A glutamate, set in a loop just beyond a short strand, was the meeting point of all the heavy-chain CDRs of an antibody Fv modeled against a BrnT family toxin from Cyanophyceae. All structures and binding effects described here were computed, and none was tested by experiment.

Target sequence: MARSRFYLDRLKSTSNVHFPIEMKYQWDNNKATGNLRKHGIDFADAVSIFKDDLAITIFDERFEEERYVTIGIDALGRVLVVVYTVRGDEIRLISARKATRKEQQQYQEG

Starting Fv: VH: EVQLVESGGGLVKPGGSLRLSCAASGFTFSSRSMSWVRQTPEKRLEWVATIRRSGSKTYFPDSVQGRFTISRDNAKNSLYLQMNSLRAEDTAVYYCARPKDEFTIGGWGSWGQGTTVTVSS VL: DIVMTQTPLSLSVTPGQPASISCKSSQSSLLPPKLATSNWYLQKPGQSPQLLIYLRRLRASGVPDRFSGSGSGTDFTLKISRVEAEDVGVYYCLQQFGNIATFGGGTKVEIK

Here is the predicted structure of the unmutated complex.
């Protein structure tokens, strides 16, 4: 029942944020709370990295679940590493954290 | 040094079958996804198949879906492409390809020399 | 179905001059366009394709910095700041959406 995924996630979360670009963002509220406690990053803030034209997006095939990793700069000027899944036009965040110094260098230098 | 060596190409009639092999060396084969990419006589490049490192998932474009099967034997460091119901438009040089890193499928940094498949009457 | 349109079909360049190759995909319904990534390949005469640019803008190992990739959404560009004789061959763009990849039709680059 809690896995009635699309509709119940919307109803339980005020975190379905629509930016000017027509993408839909979703997440599990328990994971969002845990991520904020662990990493200090609010998922609602993290979604702004998807407006970064210089973001590096990697498809992580190491897991059976298809995952994407995006390294990009958010609206607050932080370089973040965001892990998520994609189904259609929906992006479901799994984790978000600040990039390490080495990852920031990769983002800037390639 | 990474090496990818394709074999099994040849002449086959329409409707026939052919099995391609790729022998891999110089890297940990079982840790990497692998792909087949073909080049037609018109020099177009076409992605043909991808298999995850465990072999648990496979992916194909519509043009070959249902006719081609990709498989791997991690103990033998070998990749295979089984091609059934072959058509003239399947005529191409078939390359075995490895992604640049374990995160990028389609950014193929290592390619074999290719094996030629000709489908004609 | 994603169609990749690569322009120009051929390019004849004086050595030392810049070159630019464009690749445009049809509008994707599978992934948001910002999540698509592009790669660029060079196939020199008689050789297998070699990766030049991956993940939109990153140069593959050993690729000179005169090669650069850019673009977003459906439009991608490869630039060569100064074309050299060793750069002749056919250039291909590739767009990747998750586990699906589609090549452009190719651009033949020659020295005049």
């Amino acid at each position: 029942m809690a896995r009635s995924r699309f509709y119940l996630d919307r109803l339980k979360s005020t975190s379905n944020v629509h930016f000017p670009i027509e993408m839909k963002y979703q997440w599990d509220n328990n994971k969002a709370t845990g991520n904020l406690r662990k990493h200090g990053i609010d998922f609602a803030d993290a979604v702004s990295i998807f407006k970064d034209d210089l973001a590096i997006t990697i498809f992580d095939e190491r897991f059976e679940e298809e995952r994407y990793v995006t390294i990009g700069i958010d609206a607050l000027g932080r370089v973040l590493v965001v892990v998520y899944t994609v189904r259609g036009d929906e992006i479901r965040l799994i984790s978000a954290r600040k990039a390490t110094r080495k990852e920031q260098q990769q983002y800037q230098e390639g | 040094e990474v090496q990818l060596v394709e074999s099994g190409g040849g002449l086959v009639k329409p409707g026939g079958s052919l099995r391609l092999s790729c022998a891999a060396s110089g890297f940990t084969f079982s840790s990497r996804s692998m792909s087949w990419v073909r080049q037609t006589p018109e020099k177009r490049l076409e992605w043909v198949a991808t298999i995850r490192r465990s072999g648990s998932k496979t992916y194909f474009p519509d043009s070959v879906q249902g006719r081609f099967t990709i498989s791997r034997d991690n103990a033998k460091n070998s990749l295979y492409l089984q091609m059934n119901s072959l058509r003239a438009e399947d005529t191409a040089v078939y390359y075995c390809a490895r992604p640049k890193d374990e995160f990028t499928i389609g950014g193929w940094g290592s390619w074999g020399q290719g094996t030629t498949v000709t489908v004609s009457s | 179905d994603i169609v990749m349109t690569q322009t120009p079909l051929s390019l004849s360049v004086t050595p030392g001059q810049p070159a630019s190759i464009s690749c445009k995909s049809s509008q994707s319904s599978l992934l948001p366009p910002k999540l698509a990534t592009s790669n660029w390949y060079l196939q020199k005469p008689g050789q297998s394709p070699q990766l030049l640019i991956y993940l939109r803008r990153l140069r593959a190992s050993g690729v000179p910095d005169r090669f650069s990739g850019s673009g977003s959404g459906t439009d991608f560009t490869l630039k060569i700041s100064r074309v050299e004789a060793e750069d002749v061959g056919v250039y291909y763009c590739l767009q990747q959406f998750g586990n699906i990849a589609t090549f452009g039709g190719g651009t033949k680059v020659e020295i005049k």

Numbering is sequential along each chain. Antibody residues are marked HC (heavy chain) or LC (light chain), and unmarked residues belong to the target. The glutamate, Glu61, was hydrogen-bonded by HC Ser33 and HC Arg52 and touched by HC Ile105. CDR-H3 lay along the strand at Ile58 and Phe59, while the light chain reached Phe50, Tyr84, Val86 and Tyr107. Each candidate was compared with the parent sequence, the best design up to that point.

The first candidate combined HC Y59R in CDR-H2 with LC R57N in CDR-L2, and predicted affinity decreased. HC Tyr59 had hydrogen-bonded to Glu66. LC Arg57 had packed against Ile56 and donated hydrogen bonds to the backbone of Leu54 and Tyr107, a reach that asparagine probably could not match. The complex could not be modeled reliably, so neither mutation could be judged separately.

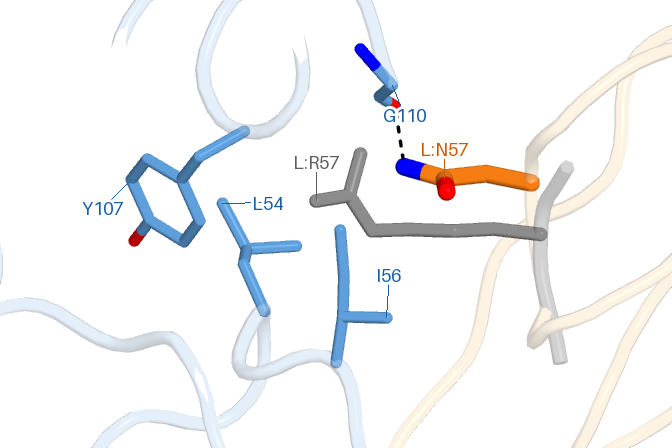
LC R57N near Leu54, Ile56 and Tyr107, with the old side chain gray, the new one orange and target residues blue. The close-ups each come from a single predicted structure, whose polar contacts are dashed; the text counts only contacts that most of the models share.

HC F103Y in CDR-H3, LC L58F in CDR-L2 and LC N99Y in CDR-L3 were together computed to be favorable, giving a new parent sequence. HC Tyr103 retained Ile58 but lost the phenylalanine's contacts with Phe59, Asp60 and Arg62. LC Phe58 moved from Gly110 onto Ile56, and LC Tyr99 stayed against Phe59 without the asparagine's hydrogen bond to Glu66. Aromatic cover for these hydrophobic residues may have helped, as may a new salt bridge from LC Lys34 to Asp53.

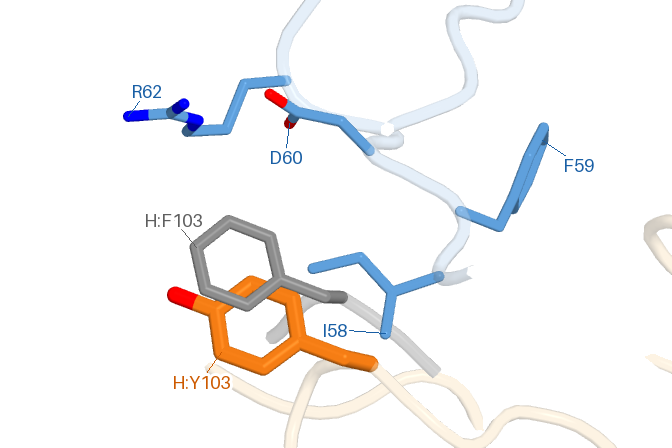
HC F103Y beside Ile58, Phe59, Asp60 and Arg62.

With LC P33V and L35V in CDR-L1, plus LC F58R, predicted affinity was lower. LC residue 33 went from grazing Ile21 to no stable contact. LC Leu35 had spanned Phe50, Tyr84 and Val86, whereas the shorter valine reached only Phe50. LC Arg58 merely brushed Gln106 in place of the packing on Ile56, and the Asp53 salt bridge disappeared. Diminished hydrophobic contact was a plausible cause.

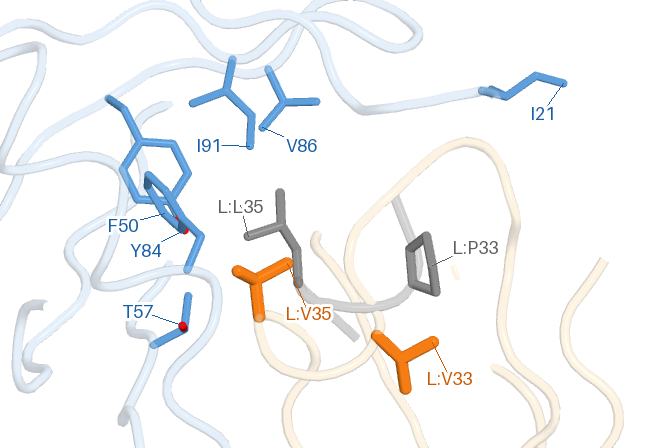
LC L35V and P33V, with Ile21, Phe50, Tyr84 and Val86.

Pairing LC L35V with LC R57F also ranked worse. This time the valine exchanged the leucine's partners for Tyr68. LC Phe57 rested on Gly110, but its ring had no donors to replace the arginine's hydrogen bonds to Leu54 and Tyr107. New packing by LC Pro33 on Phe50 and LC Tyr99 on Glu66 apparently did not compensate.

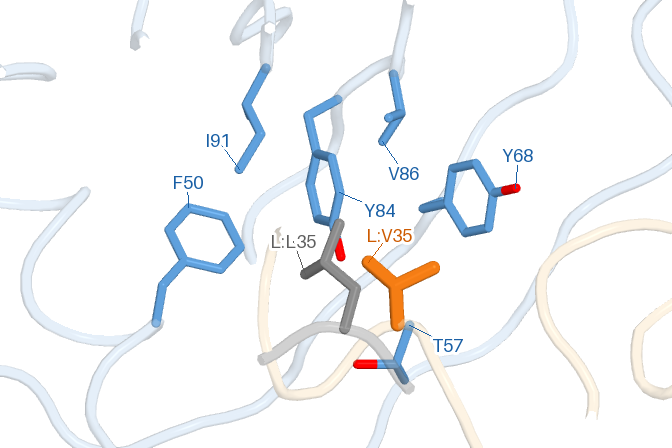
LC L35V among Phe50, Tyr68, Tyr84 and Val86.

LC K34R in CDR-L1 and LC G98K in CDR-L3 left predicted binding essentially unchanged. The arginine preserved the salt bridge to Asp53 and added contact with Lys51. Where the glycine had only grazed Tyr68, LC Lys98 packed against it, bonded to it through its own backbone and hydrogen-bonded to the backbone of Val86. These additions brought no net gain, and the parent sequence was retained.

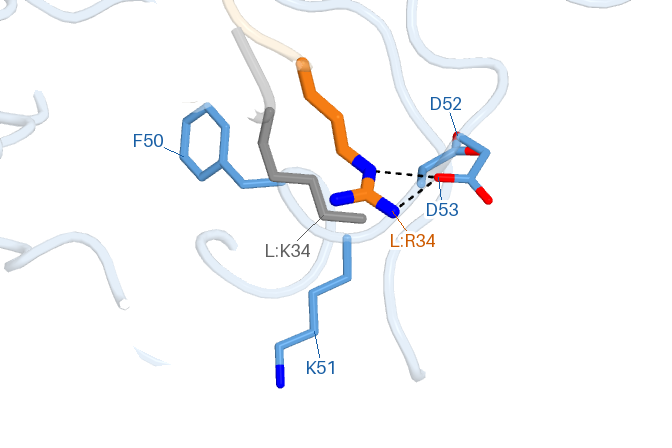
LC K34R alongside Phe50, Lys51, Asp52 and Asp53.

Predicted binding was reduced by HC T58S, LC F58L and LC I100P. HC residue 58, in CDR-H2, and LC residue 100, in CDR-L3, had no lasting target contact before or after. Restoring leucine at LC position 58 traded Ile56 for Gly110, again suggesting value in the aromatic ring, although the proline could also have disturbed its loop.

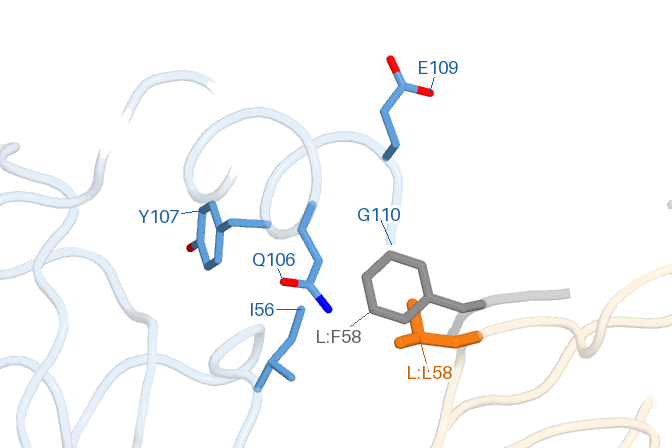
LC F58L near Ile56, Gln106 and Gly110.

LC R57Y with LC F97K in CDR-L3 produced a large decrease in predicted affinity. The mutations removed both the arginine that bonded to Leu54 and Tyr107 and a ring that packed on Tyr68 and Val86. No dependable binding geometry emerged, leaving the new contacts unknown.

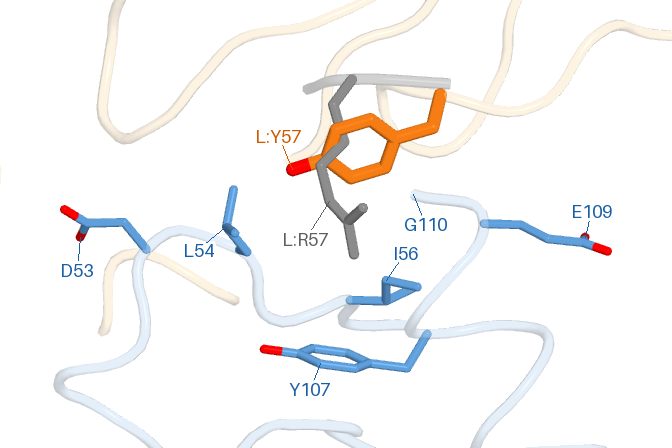
LC R57Y with Leu54, Ile56 and Tyr107.

The combination of LC L31A in CDR-L1 and LC R57E was computed to be unfavorable. The placement of the Fv was again uncertain. LC Leu31 had made only marginal contact with Ile21, so the charge reversal was the likelier cause: glutamate cannot donate hydrogen bonds to backbone carbonyls.

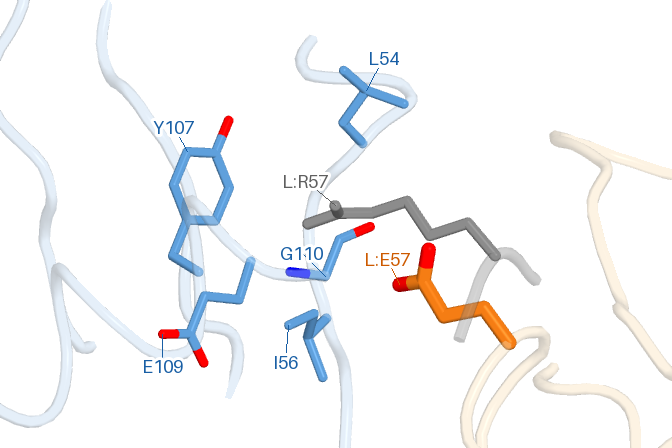
LC R57E with Leu54, Tyr107 and Glu109.

For HC Y103G together with LC L30V in CDR-L1, predicted affinity increased, and this candidate became the parent sequence. The tyrosine's packing on Ile58 was taken over by HC Thr104, while HC Gly103 and HC Ile105 formed backbone-to-backbone hydrogen bonds with Glu61 and Phe59, respectively. Glycine's small size and flexibility may have let CDR-H3 pair with the target's main chain. LC Val30 gained only light contact with Ile21 and Gly88, and LC Arg56 lost its bond to Asp53.

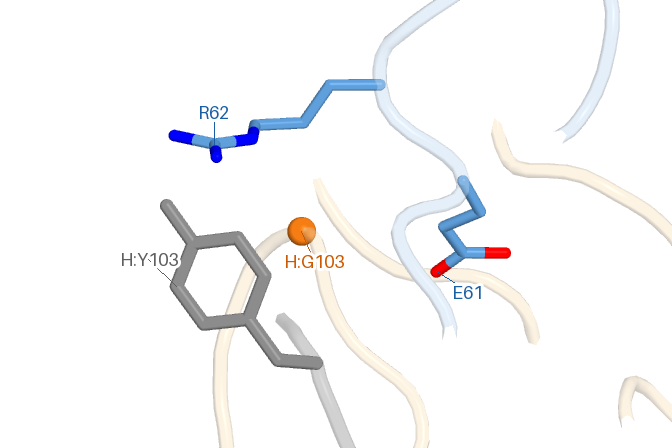
HC Y103G near Glu61 and Arg62, with the old binder superimposed on the new pose.

A candidate bearing HC K57Y in CDR-H2 and LC R57K ranked far worse. HC Lys57 had lain loosely beside Glu64 and Glu66, and LC Arg57 had bonded to the backbone of Leu54, Tyr107 and Gly110. The new complex was too uncertain to interpret. Lysine conserves the charge but lacks arginine's broad array of donors, which may have mattered, as may the loss of a cation near the glutamates.

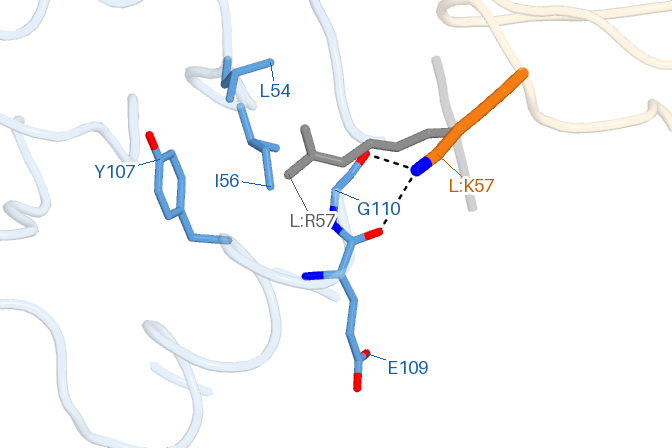
LC R57K beside Leu54, Tyr107 and Gly110.

HC T104I in CDR-H3, LC L55I in CDR-L2 and LC G98E gave much lower predicted affinity. LC Glu98 packed on Phe59 and Tyr68 and hydrogen-bonded to the latter, where glycine had scarcely touched either. However, the Fv shifted, HC residue 104 loosened on Ile58, and LC residue 55 kept only faint contact with Ile56. CDR-H3 lost its backbone pairing with Phe59 and Glu61, which probably outweighed the local gain.

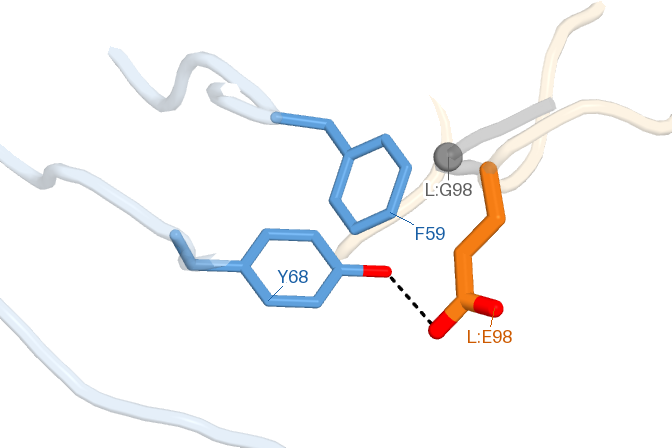
LC G98E next to Phe59 and Tyr68.

Predicted binding was improved by HC G106S in CDR-H3 with LC F97R, and both passed into the parent sequence. HC residue 106 made no persistent target contact in either form, and LC Arg97 only skimmed Tyr68, where phenylalanine had packed on Tyr68 and Val86. Elsewhere, LC Lys34 gained contact with Asp52 and a bond to the Phe50 backbone, while LC Tyr99 left Glu66. The contacts offered no clear explanation.

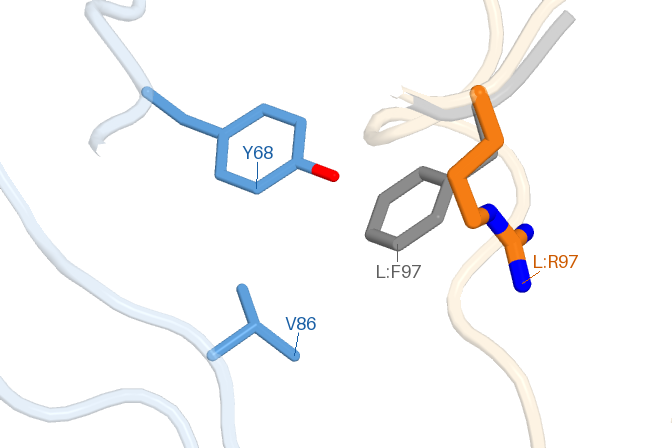
LC F97R near Tyr68 and Val86.

Introducing HC S33I in CDR-H1 with LC L35H and G98A was computed to be strongly unfavorable. Isoleucine touched Glu61 but could not replace the serine's hydrogen bond. LC His35 kept Tyr84 and Val86, adding Tyr68 and a hydrogen bond to Tyr84, and LC Ala98 packed on Phe59. Although new polar contacts formed around Phe59 and Glu61, bonds from HC Ile105, Arg52 and Arg53 to the backbone of Phe59, Phe63 and Arg62 were lost. The heavy chain appeared to have settled into a poorer fit.

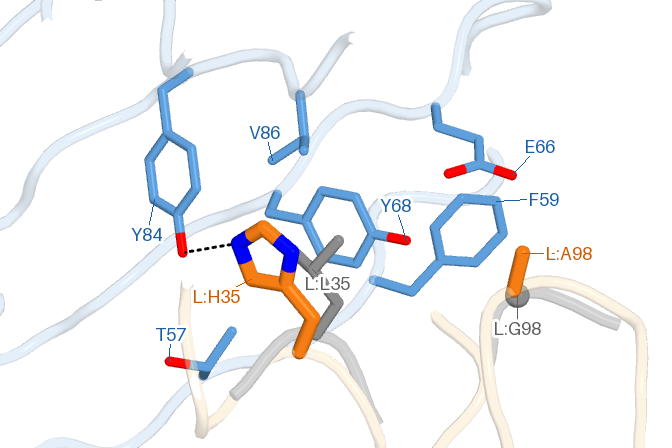
LC L35H and G98A with Phe59, Tyr68, Tyr84 and Val86, the old binder superimposed on the new pose.

With LC K34T alone, predicted affinity was higher, and the parent sequence was updated. Threonine preserved the packing on Phe50, the hydrogen bond to its backbone and the main-chain bond to Thr57, but gave up Lys51, Asp52 and the Asp53 salt bridge. That salt bridge was thus dispensable, and a compact polar residue may have seated the Fv better. HC Arg52, Lys57 and Thr104 gained contacts with Glu66, Glu64 and Asp60, respectively, although LC Arg57 lost its bond to Leu54.

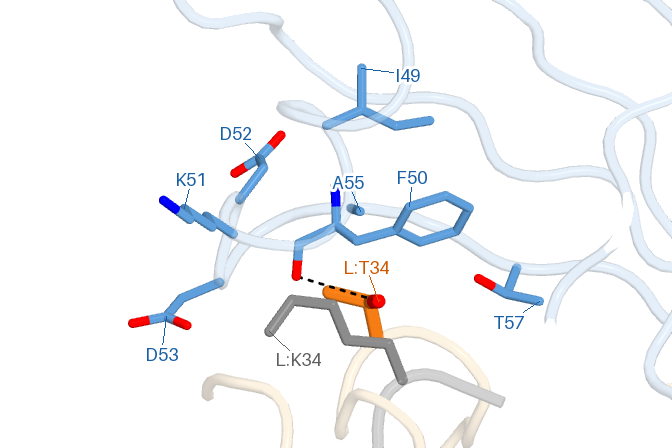
LC K34T among Phe50, Asp52, Asp53 and Thr57.

Predicted affinity decreased sharply with LC S38L in CDR-L1 and LC G98Y. LC residue 38 stayed clear of the target. The tyrosine, unlike glycine, packed on Phe59 and Glu66 and hydrogen-bonded to Glu66, but HC Arg52, Thr104 and Ile105 lost packing on Glu66, Asp60 and Glu61. The ring may have been accommodated at the heavy chain's expense.

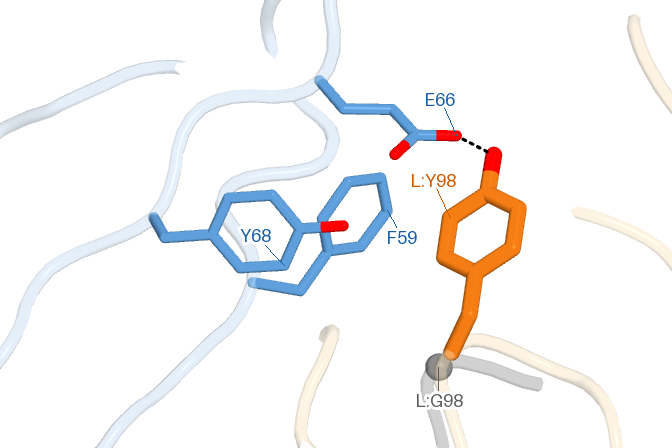
LC G98Y with Phe59, Glu66 and Tyr68, the old binder superimposed on the new pose.

Combining HC R53Y in CDR-H2 with LC G98Y likewise ranked much worse. HC Tyr53 only grazed Glu61 and Arg62, whereas the arginine had packed on Arg62. LC Tyr98 bonded to Glu66 and packed on it and Tyr68, while HC Arg52, Gly103 and Thr104 lost interactions with Glu64, Glu61 and Ile58. The recurring heavy-chain losses implicated the tyrosine at LC position 98, though it was never tested alone.

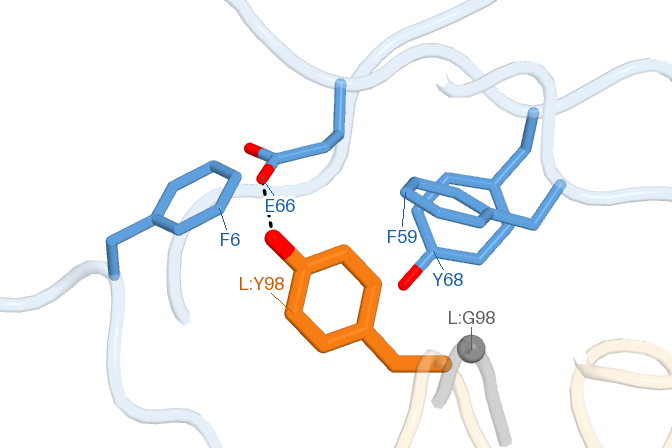
LC G98Y amid Phe6, Phe59, Glu66 and Tyr68, the old binder superimposed on the new pose.

The best design overall was the candidate that introduced LC K34T. It carried HC F103G and G106S and LC L30V, K34T, L58F, F97R and N99Y, had a confidently modeled interface, and far exceeded the starting Fv in predicted affinity.

Final Fv: VH: EVQLVESGGGLVKPGGSLRLSCAASGFTFSSRSMSWVRQTPEKRLEWVATIRRSGSKTYFPDSVQGRFTISRDNAKNSLYLQMNSLRAEDTAVYYCARPKDEGTISGWGSWGQGTTVTVSS VL: DIVMTQTPLSLSVTPGQPASISCKSSQSSVLPPTLATSNWYLQKPGQSPQLLIYLRRFRASGVPDRFSGSGSGTDFTLKISRVEAEDVGVYYCLQQRGYIATFGGGTKVEIK

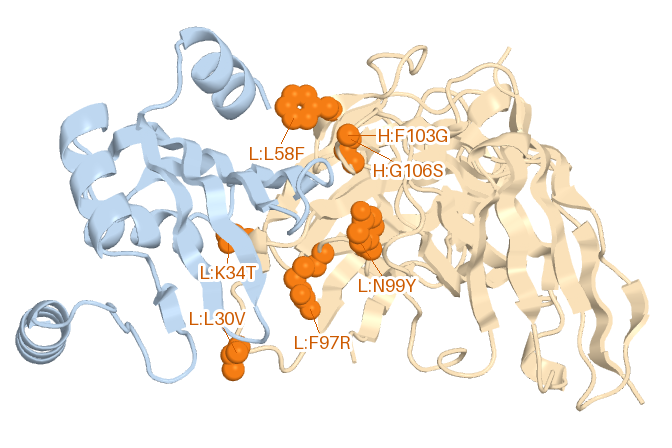
The final complex, with the target pale blue, the Fv pale orange and side chains differing from the start as orange spheres.

The predictions favored a binder that paired with the target's backbone at Phe59 and Glu61, using glycine at HC position 103 followed by HC Thr104 and Ile105. Around the glutamates Glu61, Glu64 and Glu66, they favored retaining the hydroxyls of HC Ser33 and Tyr59 and the positive charges of HC Arg52 and Lys57. On the light chain, the preferred arrangement was threonine at 34 and leucine at 35 against Phe50, phenylalanine at 58 on Ile56, tyrosine at 99 on Phe59, and arginine at 57 bonding to the backbone near Tyr107.

The changes to avoid were replacing LC Arg57, even with lysine, and substituting LC Leu35. LC position 98 was safest as glycine: lysine appeared in a neutral candidate, while glutamate, alanine and tyrosine accompanied large predicted losses. Because these mutations always came with others, their individual effects remained inferences. Added side-chain contacts were repeatedly unrewarded when the heavy chain's hold on the target loosened.